Mutating an antibody Fv against an Lrp/AsnC regulator

The target is an Lrp/AsnC family transcriptional regulator from Pseudomonadota.

Target sequence: MKQAGILRIVAVVDPTEVRYKADAMIGIKVAPGYSVEQVSKRLGESPDVVYILWVTGRYDLLIEIVTNDMQKFHQFLEKEIHSQPDIAASETMSVLKNFKNQFLLKYDWN

Starting Fv, numbered sequentially along each chain: VH: QVQLQQSGPGLVKPSGTLSLTCAVSGASIGGRDFWSWVRQSPGRGLEWIGGIVPAINTNYSPSLKSRVTMSVDQPKNQFSLHLTSVTAADTAVYYCARHRGNNAYWGQGTLVTVSS VL: DIQLTQSPSSLSVSVGDRVTITCRASQAIDYSLAWYQQKPGKAPKLLLYAADWLQSGVPSRFSGSGSGTDFTLTISSLQPEDFATYYCQHYDELLFFGGGTKVEIK

This is the structural model for those sequences.
Amino acid sequence: MKQAGILRIVAVVDPTEVRYKADAMIGIKVAPGYSVEQVSKRLGESPDVVYILWVTGRYDLLIEIVTNDMQKFHQFLEKEIHSQPDIAASETMSVLKNFKNQFLLKYDWN
Amino acid sequence: QVQLQQSGPGLVKPSGTLSLTCAVSGASIGGRDFWSWVRQSPGRGLEWIGGIVPAINTNYSPSLKSRVTMSVDQPKNQFSLHLTSVTAADTAVYYCARHRGNNAYWGQGTLVTVSS
Amino acid sequence: DIQLTQSPSSLSVSVGDRVTITCRASQAIDYSLAWYQQKPGKAPKLLLYAADWLQSGVPSRFSGSGSGTDFTLTISSLQPEDFATYYCQHYDELLFFGGGTKVEIK
């Protein structure tokens, strides 16, 4: 099973336990005229975005943003969420505590 | 604020080309907004024709795709619709629209009649 | 291609009535459905998006429900200004309208 360059071992930590200043989930509805793929590609360019999930239900995307700088967090919201024409609606949910992290190693991380 | 002013001929002969232009004021067409054309006729109600996000994509209604072209003129801050090989079934009120998020801004509407 | 079938095509109703309009999609579209109101000679006005999210400035008597393929617009107590034609619309990169439902005075 293990081959050279296939397995990577990483630690997954709770951002609130390592003194990050902001950890939030953002639910996103994509606006008419745009695809989930296009919005995901744009948001994925931000290094502070940890996960982008295409979901069923009330939102199209769920993303998590983690940063150690509240100013960067507020700038992200304004620049990448609230001012963007490809987002019809969003909801920001601050993370109070992470009760479980589970990580699966599936591919090369670069 | 944002205004969309439509222009173009209201009468087109069968087999000809329908051409309409939408002039935009109060916003730049060169952004990443979604610009579209919609038409309305008694037999079909509202029908989306196509839309452009400039420099990103252009999409047309599958039912009209073979006959429709849309374009953007950034220097003039305008976008246009061309529909070829028209018939009486293309007689409708045509609207241009700007979409940003879930907001829409509409042109005044243009009745185009296809008459032999 | 997504086809949207609205029913009924028309309604004859009175002020104060509860009005229900349905929209059925030919395949699952999750929550990507909007409702528009249009009065004669006017551009369409957005009422709801994402199936049940009310647009700013729209009265709370308008509500939506549904997901997947079956969607409903409800007017809880019809007002005189609500006599209009209503359209459902599915949206992504392409936009598709339903055939419309005319709500007229009895």

All structures and binding effects here are predictions drawn from computed interfaces, and none is measured.

The first candidate is light E93P, in CDR-L3, where the glutamate lies against target Tyr34 and Ser35. The variant shows a predicted loss of affinity, so the starting design remains the running best. No reliable bound structure emerges. Proline restricts the backbone and lacks an amide hydrogen, which may disturb this loop.

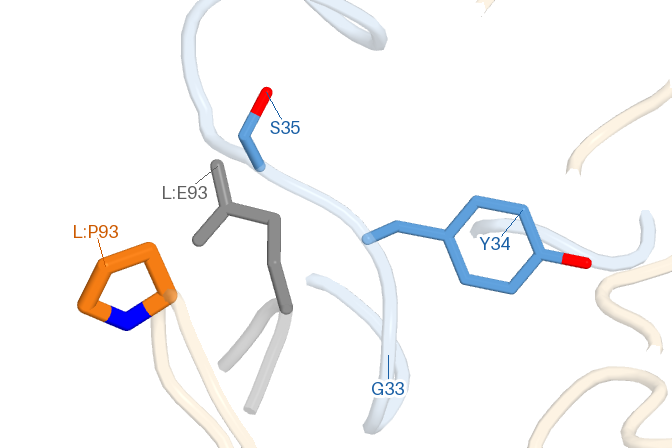
Light E93P is shown near target Gly33, Tyr34 and Ser35, with the old side chain gray, the new one orange and target residues blue. Here and below, any dashes link polar atoms that lie close in one sampled model; some don't hold up in repeat predictions, and the text doesn't count them.

Next comes heavy R32A + light D52S. Heavy Arg32 hydrogen-bonds to target Gln84 and, through its backbone, Tyr34, while sitting near the like-charged target Arg42. Light Asp52 forms a salt bridge with target Arg58. Scoring places the pair below the running best in predicted binding. The pose is uncertain, but losing polar contacts plausibly outweighs any relief from repulsion.

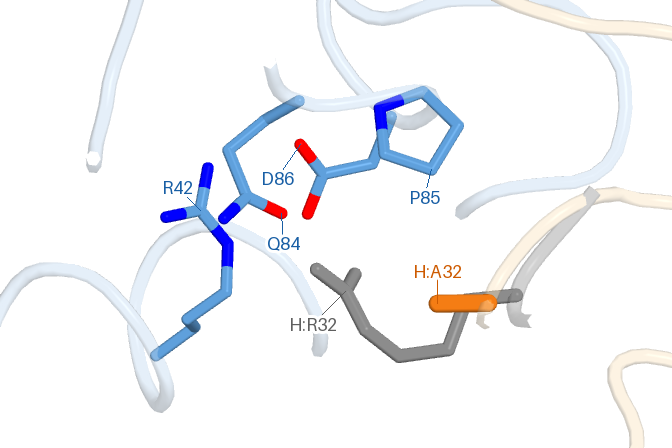
Heavy R32A is shown with target Arg42, Gln84, Pro85 and Asp86.

Heavy R100E + light E93D reverses the charge of a CDR-H3 residue that rests on target Pro85 and bonds to the target Ser83 backbone, and shortens the glutamate beside target Tyr34 and Ser35. The combination is predicted to be unfavorable for binding. Its contacts are unresolved, though glutamate cannot donate a hydrogen bond as arginine does, which may contribute.

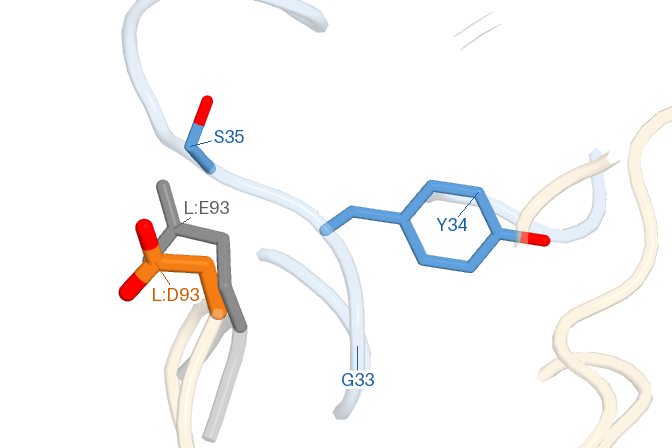
Light E93D is shown with target Gly33, Tyr34 and Ser35.

Light Y31S+L95P replaces a CDR-L1 tyrosine lying against target Gly57 and Arg58 and a CDR-L3 leucine grazing target Gly33. After these mutations, the binder is expected to hold the target more loosely than the running best does. It cannot be placed with confidence. The missing ring, a loop constrained by proline, or both could be responsible.

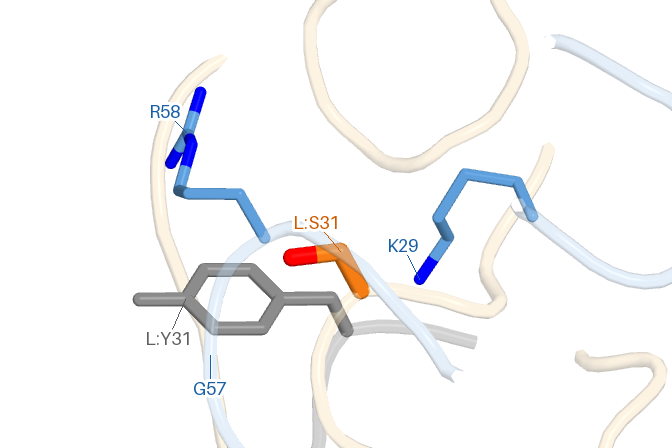
Light Y31S is laid onto the earlier pose, beside target Lys29, Gly57 and Arg58.

Heavy F34S + light Y49A exchanges two aromatic residues for small ones. Heavy Phe34 covers target Pro32 and Gly33, while light Tyr49, in the framework, only brushes target Ala88 and Ala89. Think of this pair as a predicted downgrade to binding. No dependable pose results. Lost packing is a likely cause, although the two effects cannot be separated.

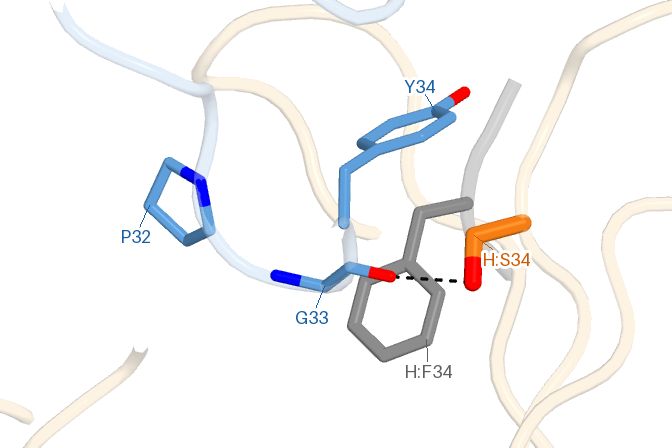
Heavy F34S is shown with target Pro32, Gly33 and Tyr34.

Light Y31I puts a branched hydrocarbon in place of the ring against target Gly57 and Arg58. The variant gives parity in predicted affinity and is not carried forward. Isoleucine only skims target Lys29 and Gly57. Elsewhere, heavy Phe34 trades packing on target Pro32 for a backbone hydrogen bond to target Tyr34, and heavy Asn102 meets target Ala88. These adjustments may offset the missing ring.

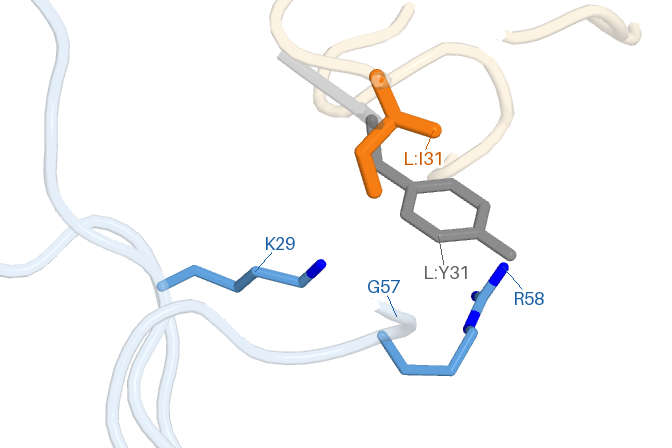
Light Y31I is shown with target Lys29, Gly57 and Arg58.

Heavy D33N neutralizes a CDR-H1 aspartate that has only marginal contact with target Tyr34 and Pro85. Scored against the target, its predicted binding falls below the running best. The bound arrangement is uncertain, and the faint original contacts do not explain the loss.

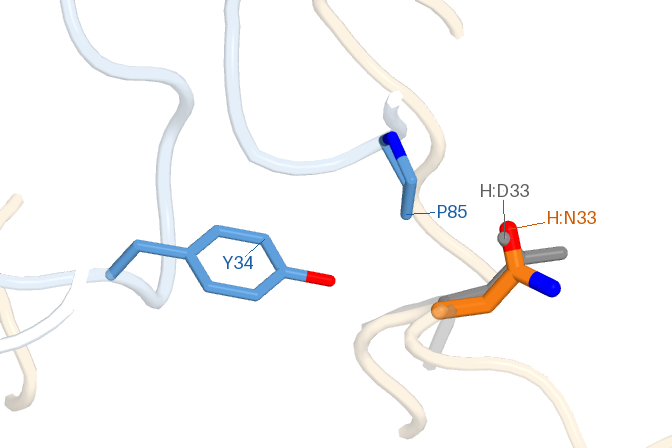
Heavy D33N is shown with target Tyr34 and Pro85.

Heavy D33S puts a smaller polar residue in the same spot at the edge of target Tyr34 and Pro85. It is computed to be unfavorable for binding, again without a trustworthy pose. Since both neutral replacements lose ground, the aspartate's charge may matter indirectly, perhaps by shaping the loop between heavy Arg32 and Phe34.

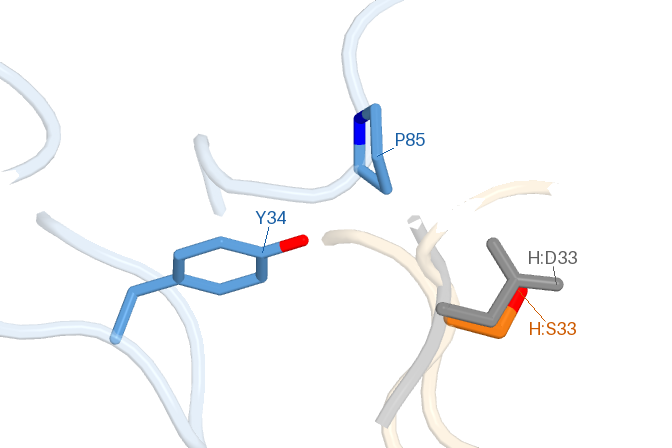
Heavy D33S is shown with target Tyr34 and Pro85.

Heavy R100L+G101W changes neighbors in CDR-H3. The arginine contacts target Ser83 and Pro85, and the glycine shares a backbone hydrogen bond with that proline. With both mutations, the modelled grip is looser than that of the running best. The new contacts are unclear. Leucine cannot make the arginine's side-chain hydrogen bond, and tryptophan may be too bulky where the backbones meet.

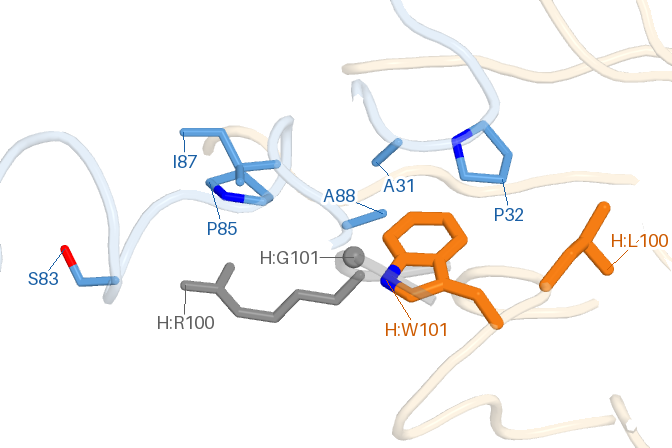
Heavy R100L+G101W is laid onto the earlier pose, near target Pro32, Ser83, Pro85 and Ala88.

Light D92V alters a CDR-L3 residue whose backbone bonds to that of target Gly33. Read it as a downgrade to predicted binding. The model settles on no convincing complex. Even a backbone contact can depend on the side chain, and valine, which branches close to the main chain, may favor a different loop shape.

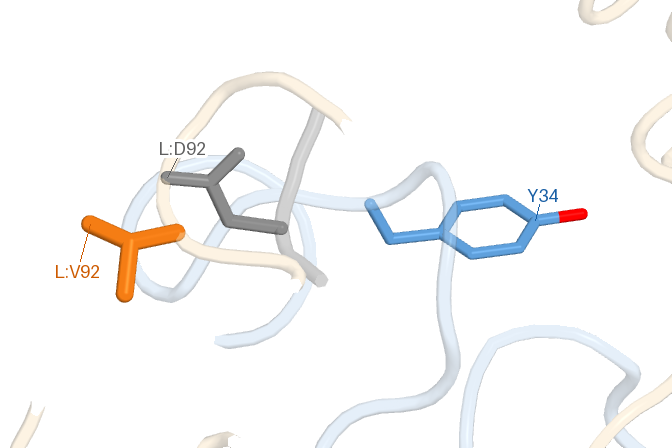
Light D92V is laid onto the earlier pose, beside target Tyr34.

Heavy D33K + light E93D reverses the charge bordering target Tyr34 and Pro85 and shortens the side chain against target Tyr34 and Ser35. The result is a predicted affinity loss, with no reliable placement. This fits a preference for aspartate at heavy position 33, though the pair alone cannot establish that.

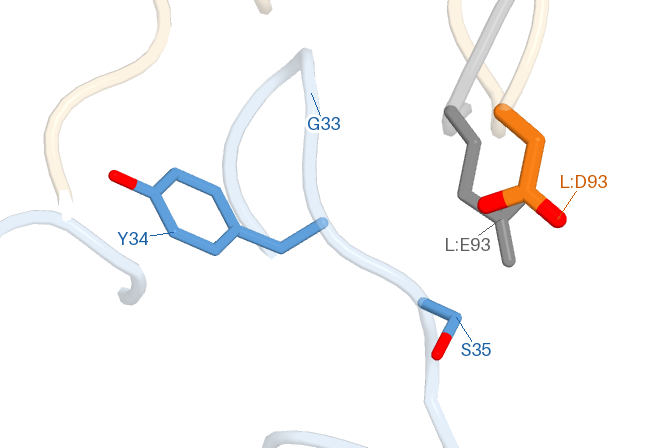
Light E93D is laid onto the earlier pose, near target Gly33, Tyr34 and Ser35.

Light D92N+E93D changes both the residue bonded to target Gly33 and its neighbor against target Tyr34 and Ser35. Scoring puts its predicted binding level with the running best, which is still the starting design. Light Asn92 keeps the backbone bond, while light Asp93 keeps the packing and adds a backbone bond with target Tyr34. Among other shifts, heavy Arg32 loses its bond to target Gln84. Light position 92 apparently needs no charge in this setting, and the tolerance of E93D casts suspicion on its earlier heavy-chain partners.

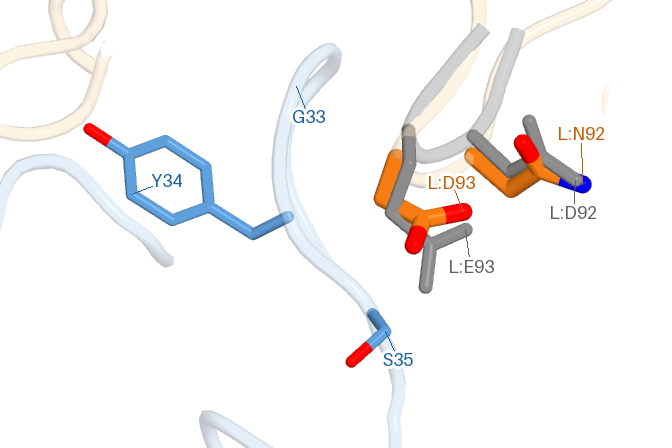
Light D92N+E93D is shown with target Gly33, Tyr34 and Ser35.

Heavy V53I adds one carbon to a CDR-H2 side chain touching target Tyr34. It is predicted to be favorable for binding and becomes the running best. Isoleucine retains that contact, heavy Phe34 gains a backbone hydrogen bond to the same tyrosine, and heavy Asn102 packs against target Ala88 and bonds to its backbone. Light Asp30 also no longer sits close to the like-charged target Asp60. The larger hydrophobic group may fill its space better and subtly reseat the Fv.

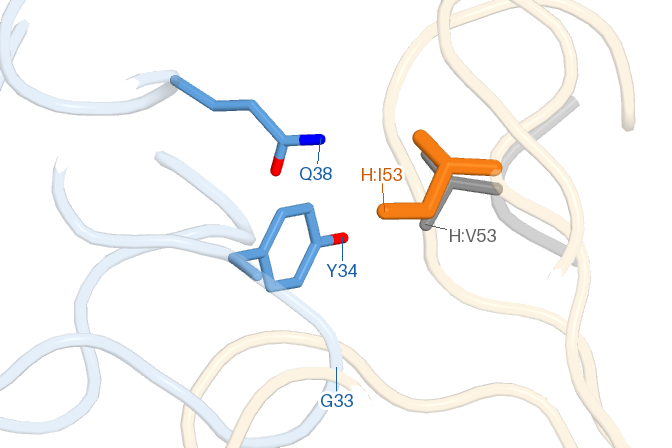
Heavy V53I is shown with target Gly33, Tyr34 and Gln38.

On that background comes heavy G31S + light Y91W. The glycine has no consistent target contact, while the tyrosine rests on target Pro32. After these mutations, the binder is predicted to hold on far more tightly than the running best does, and both are carried forward. Heavy Ser31 still makes no steady contact, and light Trp91 lies against the same proline. Light Ser32 gains a hydrogen bond to target Lys29, light Trp53 packs against that lysine, and light Glu93 is no longer near the like-charged target Glu37, although heavy Asn102 loses its bond to target Ala88. A broader aromatic face should suit the proline ring, but serine could also help by steadying CDR-H1, so neither earns sole credit.

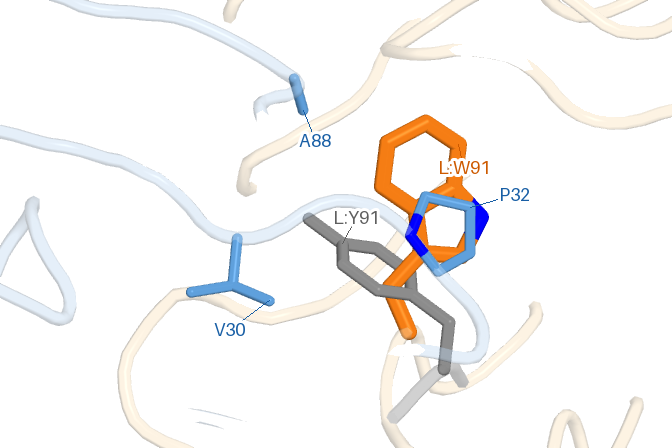
Light Y91W is shown with target Val30, Pro32 and Ala88.

Heavy G101A + light W53T changes the glycine bonded to target Pro85 and the CDR-L2 tryptophan spanning target Lys29, Arg58, Tyr59 and Ala89. Think of it as an expected downgrade to binding, leaving the running best unchanged. Light Thr53 makes no lasting contact. Heavy Ala101 touches target Ala88 in place of the backbone bond, and heavy Arg100 lets go of target Ser83 and Pro85. New hydrogen bonds from heavy Asn57 to target Gly33 and Gln38 apparently do not compensate. Removing the large ring may let the whole interface shift.

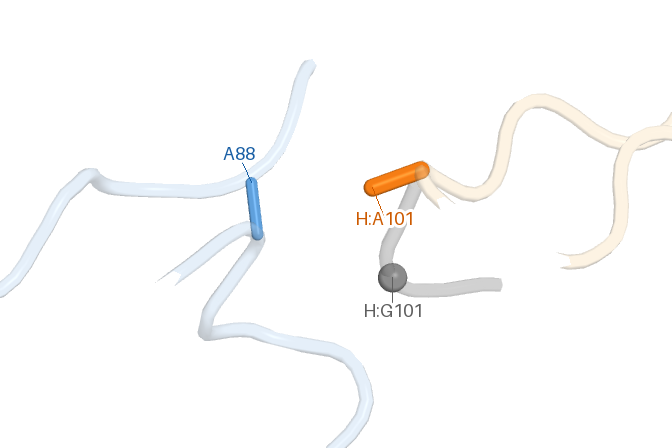
Heavy G101A is shown near target Ala88, with the old binder laid onto the new pose.

Heavy G101A+A104V pairs the same substitution beside target Pro85 with one at a CDR-H3 position lacking steady target contact. The variant gives a predicted affinity gain and becomes the running best. Here heavy Ala101 preserves the backbone bond, heavy Val104 makes no regular contact, and heavy Asn57 bonds to the backbone of target Gly33. Either mutation might stabilize the loop's bound shape, but the contacts do not settle this. Alanine's acceptability here points toward light W53T as the likelier cause of the previous loss.

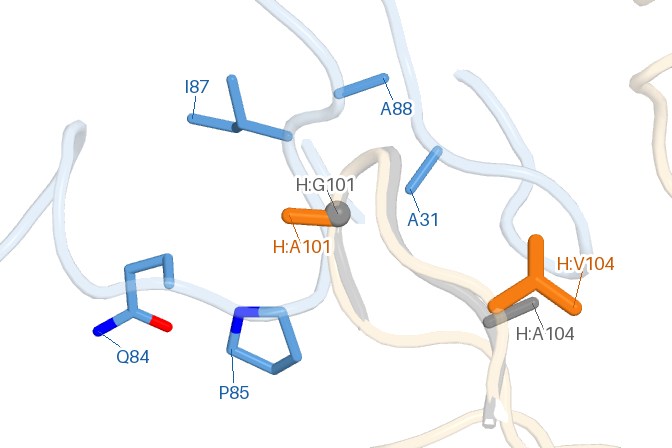
Heavy G101A+A104V is shown with target Ala31, Gln84, Pro85, Ile87 and Ala88.

The overall best design carries heavy G31S+V53I+G101A+A104V and light Y91W. It is predicted to bind far better than the start, and its interface is modelled with confidence.

Final design: VH: QVQLQQSGPGLVKPSGTLSLTCAVSGASIGSRDFWSWVRQSPGRGLEWIGGIIPAINTNYSPSLKSRVTMSVDQPKNQFSLHLTSVTAADTAVYYCARHRANNVYWGQGTLVTVSS VL: DIQLTQSPSSLSVSVGDRVTITCRASQAIDYSLAWYQQKPGKAPKLLLYAADWLQSGVPSRFSGSGSGTDFTLTISSLQPEDFATYYCQHWDELLFFGGGTKVEIK

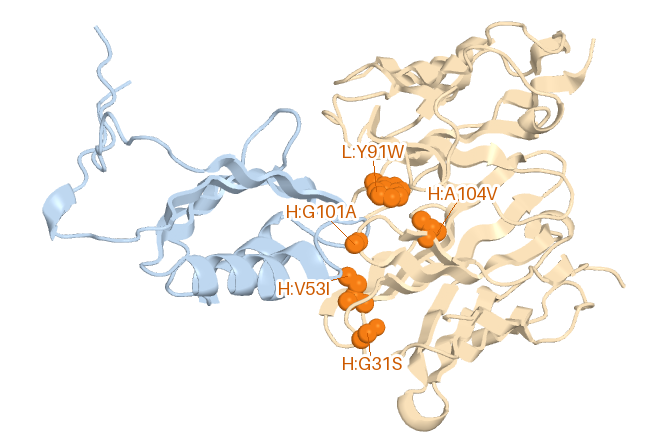
The final complex shows the target in pale blue and the binder in pale orange, with side chains that differ from the start as orange spheres.

For this target, the predictions favor generous hydrophobic packing around its loop from Pro32 to Ser35. That means aromatic rings at light Trp91 and heavy Phe34 against target Pro32, and aliphatic heavy Ile53 against target Tyr34. Along the same loop, light position 92 suits a small polar residue that keeps the backbone bond to target Gly33, and light position 93 suits an acidic one. Valine at the former and proline at the latter are disfavored.

Along target Ser83 to Ala88, the predictions favor keeping heavy Arg100 and heavy Arg32, the latter forming a salt bridge with target Asp86 in the final model. Heavy position 101 appears to need a small residue that preserves the backbone bond to target Pro85, with alanine alongside heavy Val104 faring best. Around target Arg58, they favor acidic light Asp52, the broad ring of light Trp53 and a sizeable side chain at light position 31, though much of this evidence comes from paired mutations. They argue against swapping interface aromatics for small residues, and against replacing heavy Asp33 merely because it makes so little contact.